The target is an isochorismatase from Hyphomicrobiales, or possibly one domain of it, and the binder is a nanobody (VHH).

Target sequence: MNTQPCPSATAPVSKEALRAQVRRFLDDDPADDDNLMDFGLNSIAAMQLVAEWKAARLDVNFVEFARCPTLDALWDLLKRKSMGDA

Starting nanobody: EVQLVESGGGLVQPGGSLRLSCAASGGTSSRYARGWFRQAPGKEREFVAAIDTGSGATAYADSVKGRFTISADNSKNTAYLQMNSLKPEDTAVYYCAKERSFLEFDWGQGTLVTVSS

A model of the two together, with the target as the first chain:
């Protein structure tokens, strides 16, 4: 019956998918280089995102997340984590 | 200057329940995030659950979702972690956390939870 890991979380396959994941926690729509905390991203949101990415085998920690305050930076981080897995 | 005191840890059989408490005092921060992390022997400290005590928004690690519930009583400045359906894999020292700044926390001293028959 088991054929693969349970798909309980999603890794973003595009920058647009990342934007949608992050948008859930924001008050408004940021530009790709806007500071996400200025748009309402808080520690709860960050912890939830990291937990979802870890469940999808993207091993991002909170220090790395904290250094990436924009969609551009987060996308670059996630691409690096994905390439490392490949 | 923030003081966090955990309580409620102990030994429990698999399938059992425990409720952890974390009372906070001191400090000048108005940050609202409270959370729980845990560290099993030989492993890194890992995120368990967090709550924004202002909005009530929560976050959970995938491994505890559906079994653990975080809550807060703002009048007592206390966060709680209700742990149900406990498994041996939940054995760890549980640390409560109070946000100081974005993804930076003050920590309690930890309370041991052992799930074993």
């Amino acid at each position: 019956m088991n054929t693969q890991p349970c798909p309980s979380a999603t890794a973003p396959v595009s920058k647009e998918a990342l934007r949608a994941q992050v948008r859930r926690f924001l008050d408004d729509d940021p530009a790709d280089d806007d500071n996400l905390m200025d748009f309402g991203l808080n520690s709860i949101a960050a912890m939830q995102l990291v937990a979802e990415w870890k469940a999808a085998r993207l091993d991002v920690n909170f220090v790395e997340f904290a250094r990436c305050p924009t969609l551009d930076a987060l996308w670059d981080l996630l691409k690096r984590k994905s390439m490392g897995d490949a | 200057e923030v003081q966090l005191v955990e309580s409620g840890g102990g030994l429990v059989q698999p399938g059992g329940s425990l409720r952890l408490s974390c009372a906070a005092s001191g400090g000048t921060s108005s940050r609202y995030a409270r959370g729980w992390f845990r560290q099993a022997p030989g492993k890194e400290r890992e995120f368990v659950a967090a709550i924004d005590t202002g909005s009530g928004a929560t976050a959970y690690a995938d491994s505890v979702k559906g079994r653990f519930t975080i809550s807060a009583d703002n009048s007592k400045n206390t966060a709680y972690l209700q742990m149900n359906s406990l498994k041996p894999e939940d054995t760890a020292v549980y640390y409560c956390a109070k946000e100081r700044s974005f993804l930076e926390f003050d920590w309690g001293q930890g309370t041991l939870v052992t799930v074993s028959s």

The site is mostly helical. The target offers nonpolar side chains at M37, I44, A46, M47, F62, F65 and A66, with polar N42, S43 and Q48 among them and charged E52, K54 and D59 nearby. The starting nanobody meets this surface with all three CDRs and part of its framework. Residues are numbered sequentially along each chain, without an antibody numbering scheme. All structures and changes in binding described here are computational predictions, and none has been measured.

The first mutant, F102T, ranks far worse than the starting design. In the binder's CDR3, F102 lies against the target's M37, N42, S43, A46, F65 and A66. With threonine there, the model finds no reliable binding arrangement. A short, partly polar side chain probably cannot cover the broad patch that the ring spans.

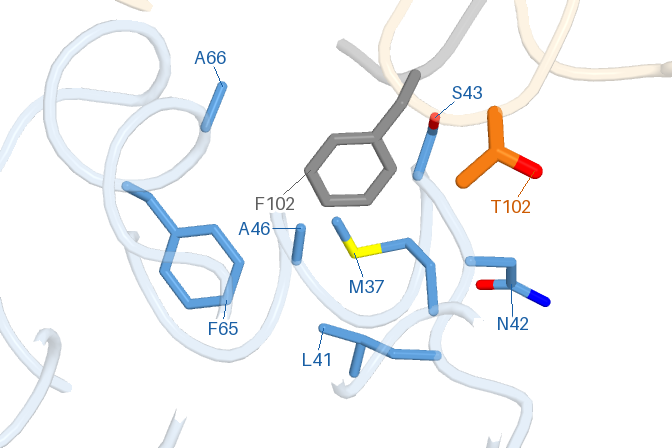
F102T near the target's M37, S43, F65 and A66, with the old side chain in gray, the new one in orange and target residues in blue. Each close-up shows one of several predicted models, with close polar atoms joined by dashes; the text follows the consensus of the predictions, so the two can differ.

F102I also comes out behind in the prediction, though less severely. Isoleucine keeps only the contact with the target's M37. Elsewhere, binder A33 leaves target I44, and the backbone of binder L103 loses its hydrogen bond to target S43. Nonpolar character alone seems insufficient here without the reach and flat face of phenylalanine.

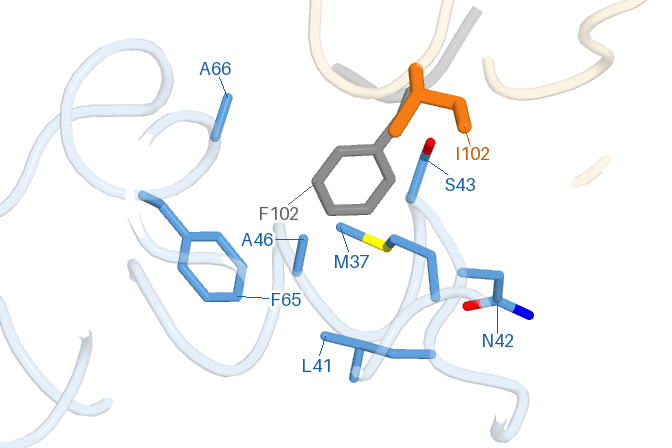
F102I with the target's M37, A46, F65 and A66.

Together, A33I, S101R, L103V and F105N are predicted to be severely damaging, and no dependable complex emerges. In the starting design, binder A33 rests on target I44 and S101 grazes target S43, while L103 covers the target's S43, A46, F62, F65 and A66, and F105 meets its M47. Shortening the leucine and making the phenylalanine polar could strip much of the nonpolar contact, but no single replacement can be blamed.

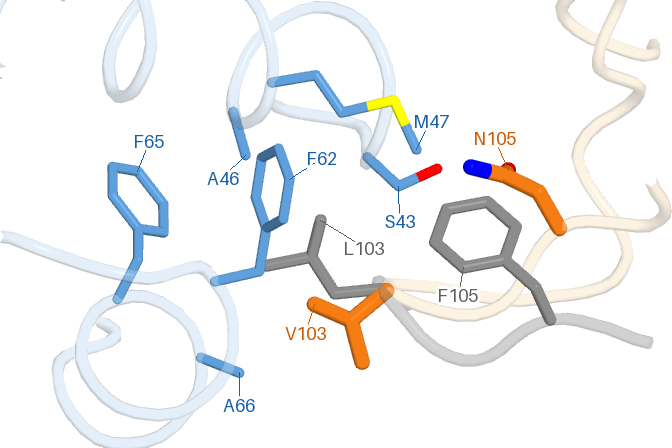
L103V and F105N with the target's A46, M47, F62 and F65.

G54R, in CDR2, ranks better and becomes the running best. Neither glycine nor arginine holds a lasting contact with the target, so the contacts do not explain the gain. An effect on loop shape or long-range electrostatics is possible.

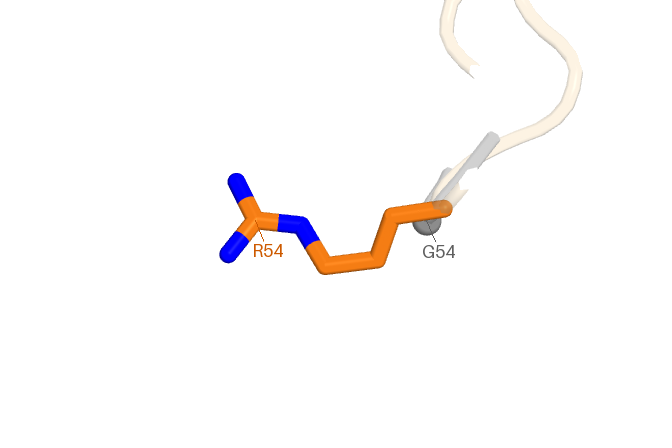
G54R, with no target residue close enough to be drawn.

With A57S, the prediction is essentially unchanged. Either side chain at this CDR2 position only brushes the target's I44, which may be why an added hydroxyl matters so little. Framework F47 of the binder picks up a contact with target A51, but the running best remains the G54R design.

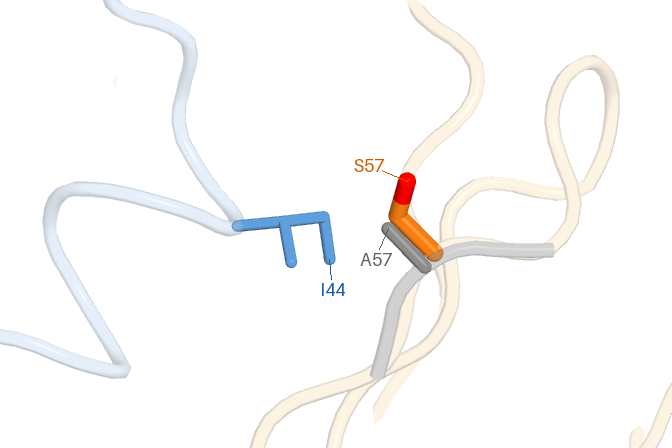
A57S beside the target's I44.

The mutant carrying A57I, E99A, F102G and L103D underperforms badly in silico, with no trustworthy placement on the target. Besides enlarging peripheral position 57, it removes the binder E99 side chain that hydrogen-bonds to target S43, deletes the F102 ring, and puts a charge where L103 sits among the target's A46, M47, F62 and F65. Any of the CDR3 changes could plausibly be costly.

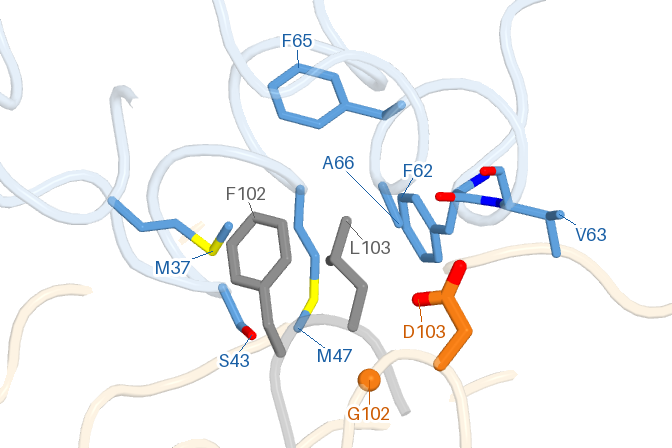
F102G and L103D, laid onto the earlier design's pose, with the target's M37, M47, F62 and F65.

The modelled interface improves with A33V in CDR1, and this replacement joins G54R in the running best. Alanine touches only the target's I44, whereas valine reaches M47 as well, and binder D52 now leans on I44 too. The extra methyl groups probably fill a small nonpolar gap. The gain comes despite loss of the hydrogen bond between the binder's L103 backbone and target S43.

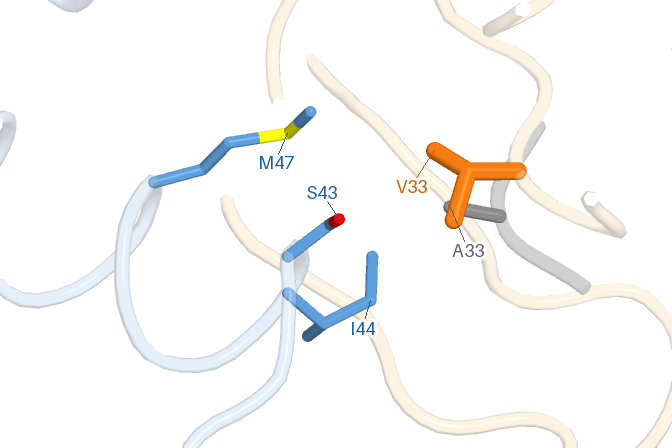
A33V with the target's S43, I44 and M47.

D52V ranks far worse than the running best and yields no convincing complex. This CDR2 aspartate lies against the target's I44, and in the starting design it also hydrogen-bonds to target N42. Valine might look a natural partner for isoleucine, but the result suggests that the aspartate's charge or shape matters more than added nonpolar surface.

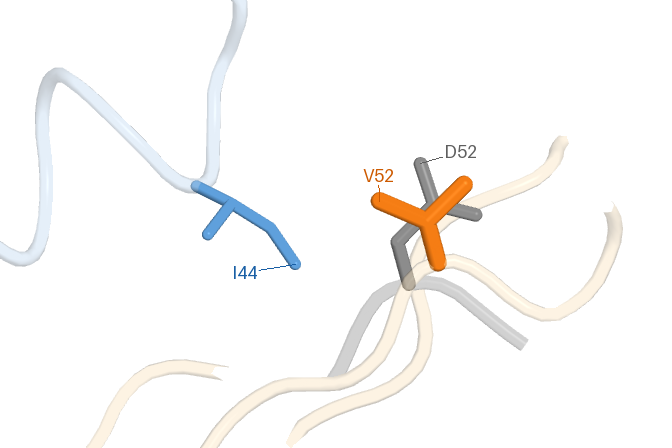
D52V next to the target's I44.

R34M, A57S, A59G and S101A together come out ahead in the prediction, and all four are carried forward. Binder positions 34 and 101 make no persistent target contact before or after, and 57 still only skims target I44. At 59, alanine rests on the target's M47 and Q48, while glycine has only fleeting contact with I44 and Q48.

The binder's framework contacts also shift. Its F37 gains target M47, and its E44 forms a salt bridge with target K54, though close to the like charge of target D59. Binder F47, D52 and D62 lose their packing against target F62, I44 and A55, respectively. Removing the methyl at 59 may let the framework settle differently, but the credit belongs to the group.

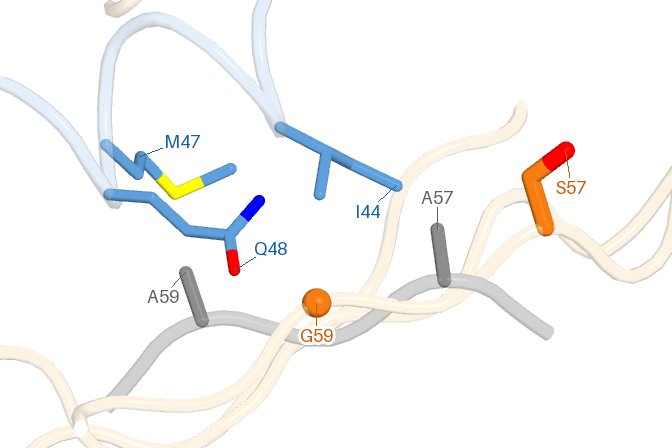
A59G and A57S with the target's I44, M47 and Q48.

Under F105A the modelled interface deteriorates sharply, and the binder can no longer be placed with confidence. In the running best, this CDR3 ring lies against the target's M47 and F62. Methionine and phenylalanine both pack well with aromatic rings, and alanine presumably leaves that space empty.

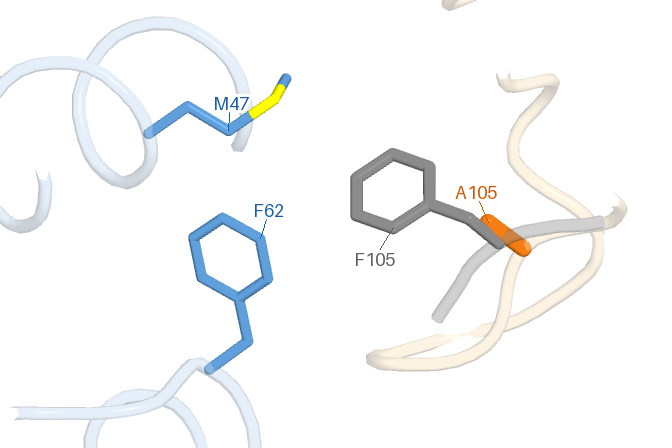
F105A, laid onto the earlier design's pose, with the target's M47 and F62.

The combination of I51M, S57D, F102L and L103I ranks far worse. Binder positions 51 and 57 remain at the fringe of target I44. I103 keeps broad contact and makes the backbone hydrogen bond to target S43, but L102 holds only target M37, giving up S43, F65 and A66. The backbone of binder Y60 also loses its hydrogen bond to target Q48. The shrunken footprint at 102 echoes F102I and is a likely contributor, although this mutant does not isolate it.

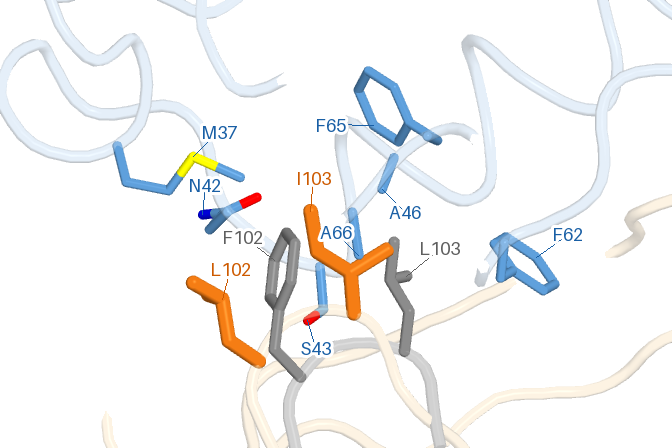
L103I and F102L with the target's M37, A46, F62, F65 and A66.

E99K is predicted to be highly damaging, leaving no credible bound arrangement. The binder's glutamate hydrogen-bonds to target S43. Lysine reverses the charge and cannot accept a hydrogen bond from the serine hydroxyl, which may account for the loss.

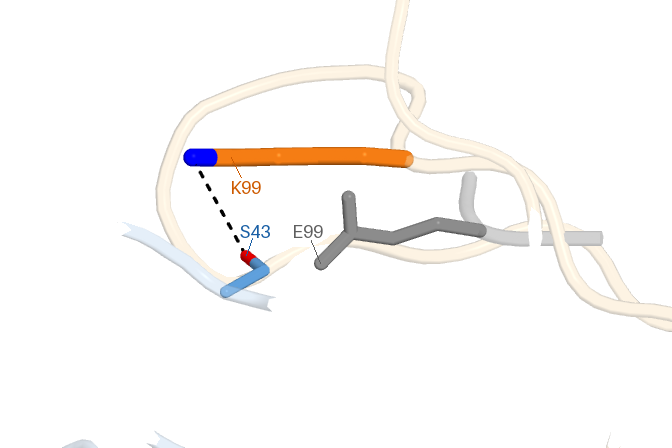
E99K near the target's S43.

A mutant with V33I, G59D, E99D and F102W falls far behind in the prediction, again without a reliable complex. It adds bulk against target I44, brings a charge near target Q48, shortens the side chain that reaches target S43, and enlarges the ring on the target's M37, F65 and A66. With so much changed at once, it says little about tryptophan alone at 102.

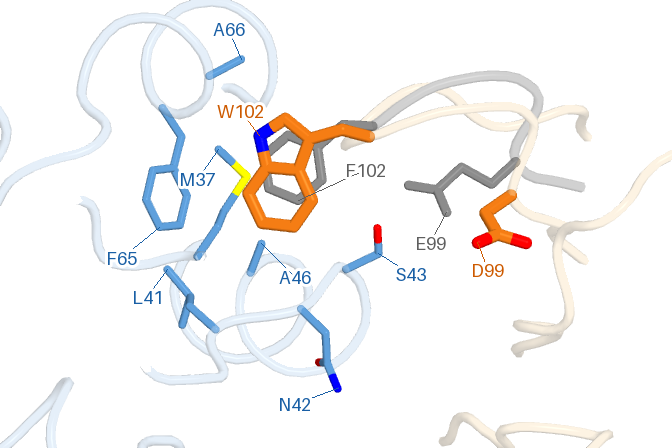
F102W and E99D with the target's M37, S43, F65 and A66.

S30G, R31S, V33A and G59A, made together, underperform by a wide margin in silico. Binder positions 30 and 31 have no stable target contact in either form, and the other replacements restore starting residues. A33 still touches target I44, and A59 returns to target M47 and Q48. The earlier framework pattern returns too: binder F47 and D62 regain target F62 and A55, while binder F37 leaves target M47 and the E44 salt bridge to target K54 disappears. This fits a preference for valine at 33 and glycine at 59, without separating their effects from the rest.

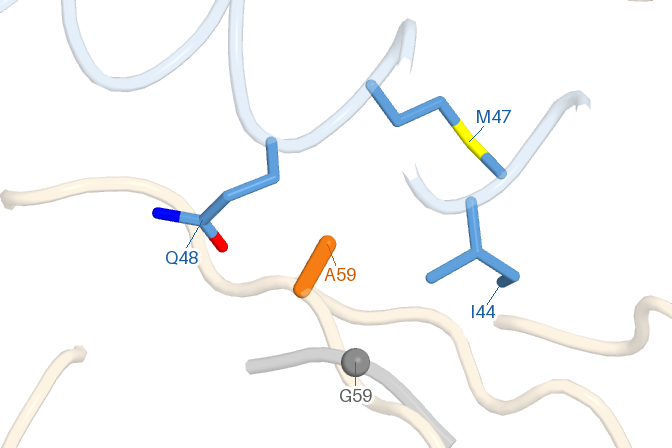
G59A with the target's I44, M47 and Q48.

D52T ranks much worse. By now the binder's aspartate only grazes target I44, and threonine likewise just skims I44 and N42. CDR3 even gains contacts, including the L103 backbone hydrogen bond to target S43, so the contacts do not account for the drop. Valine and threonine are both uncharged and branched near the backbone, which hints that aspartate contributes through charge or CDR2 conformation.

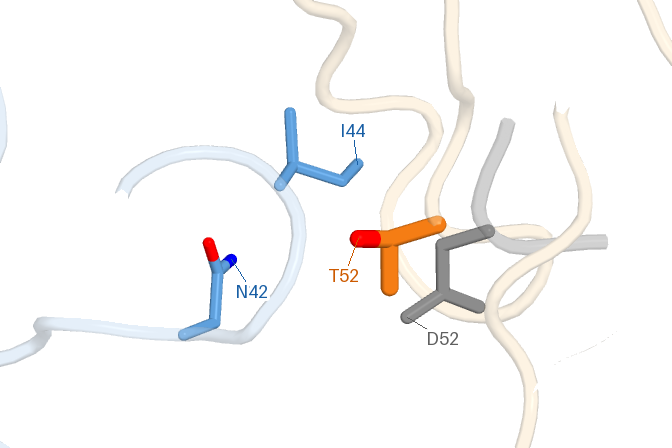
D52T with the target's N42 and I44.

With V33L, the modelled interface deteriorates greatly. In the current running best, valine rests on target I44, and leucine extends to S43 and M47 as well. However, binder F47 loses the target's Q48 and A51, and binder A50 loses I44. The longer side chain may prop the surfaces apart, suggesting that this space suits something larger than alanine but smaller than leucine.

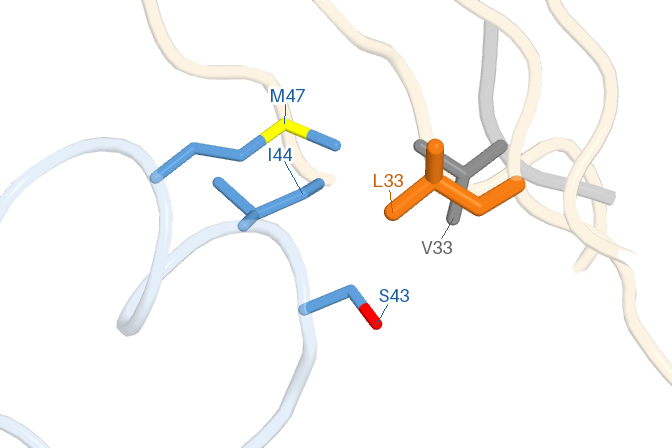
V33L with the target's S43, I44 and M47.

E99D on its own comes out far behind in the prediction. Aspartate keeps the charge but is a methylene shorter, and the hydrogen bond to target S43 fades to a marginal contact. Binder A50 also loses target M47. The L103 backbone bonds to that serine again without rescuing the design. Taken with E99K, this suggests that position 99 needs both an acceptor and the length to deliver it.

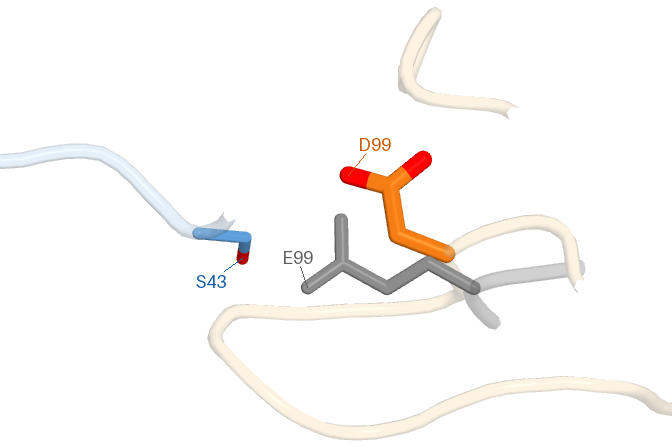
E99D near the target's S43.

F105K is predicted to be very damaging. Lysine still lies against the target's M47 and F62, so its partners are unchanged. The likely difference is chemical: a flexible, charged chain replaces a broad ring on a nonpolar surface, where shedding water from the charge would be costly.

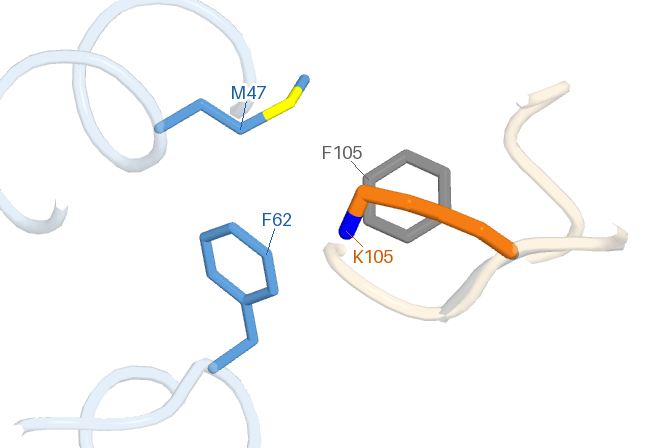
F105K with the target's M47 and F62.

G59Q ranks worse than the running best. Glutamine packs against target M47, which glycine does not, and CDR3 gains contacts with the target's L41, A46 and S43. Yet binder F37 loses target M47, and binder E44 loses its salt bridge to target K54. The same losses accompany the mutant containing G59A, which supports the inference that a side chain at 59 obstructs the favored framework position.

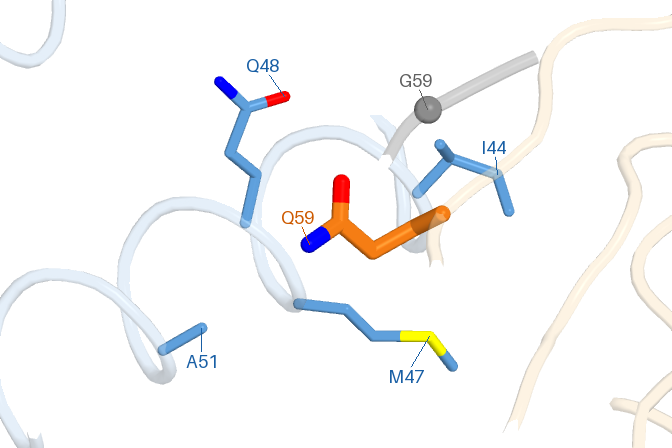
G59Q with the target's I44, M47, Q48 and A51.

The best design overall carries A33V, R34M, G54R, A57S, A59G and S101A. It ranks far better than the start, and its interface is predicted with confidence.

Final nanobody: EVQLVESGGGLVQPGGSLRLSCAASGGTSSRYVMGWFRQAPGKEREFVAAIDTRSGSTGYADSVKGRFTISADNSKNTAYLQMNSLKPEDTAVYYCAKERAFLEFDWGQGTLVTVSS

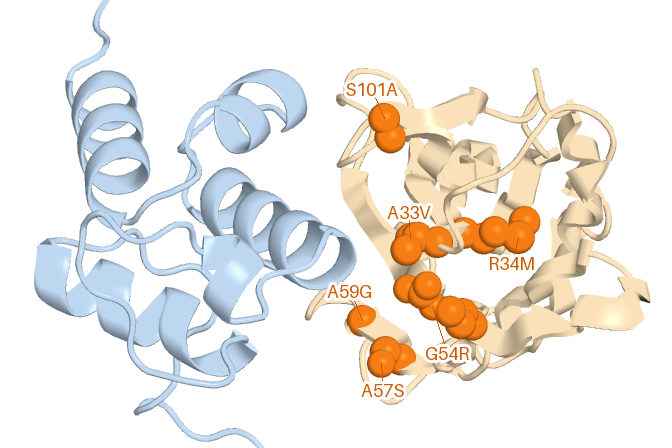
The whole final complex, with the target in pale blue, the binder in pale orange and the side chains that differ from the start as orange spheres.

Against this target, the predictions favor a nonpolar CDR3 core with a precisely placed polar contact. That means phenylalanine at binder position 102 for the target's M37, F65 and A66, another at 105 for its M47 and F62, and glutamate at 99 to reach its S43. Binder L103 covers target A46, F62 and F65, although it is never replaced alone. Around this core, the model prefers valine at 33 against target I44, glycine at 59, aspartate at 52 and arginine at 54, the last two for reasons the contacts leave open. The framework completes the modelled interface, with binder F37 and F47 on target M47, the Y60 backbone bonded to target Q48, and E44 paired with target K54.

The predictions disfavor smaller or nonaromatic residues at binder positions 102 and 105, a shorter or positive side chain at 99, valine or threonine at 52, and added bulk at 33 and 59. Extra contacts alone are a poor guide, since several mutants gain them and still rank worse, especially where the framework loses its hold on the target.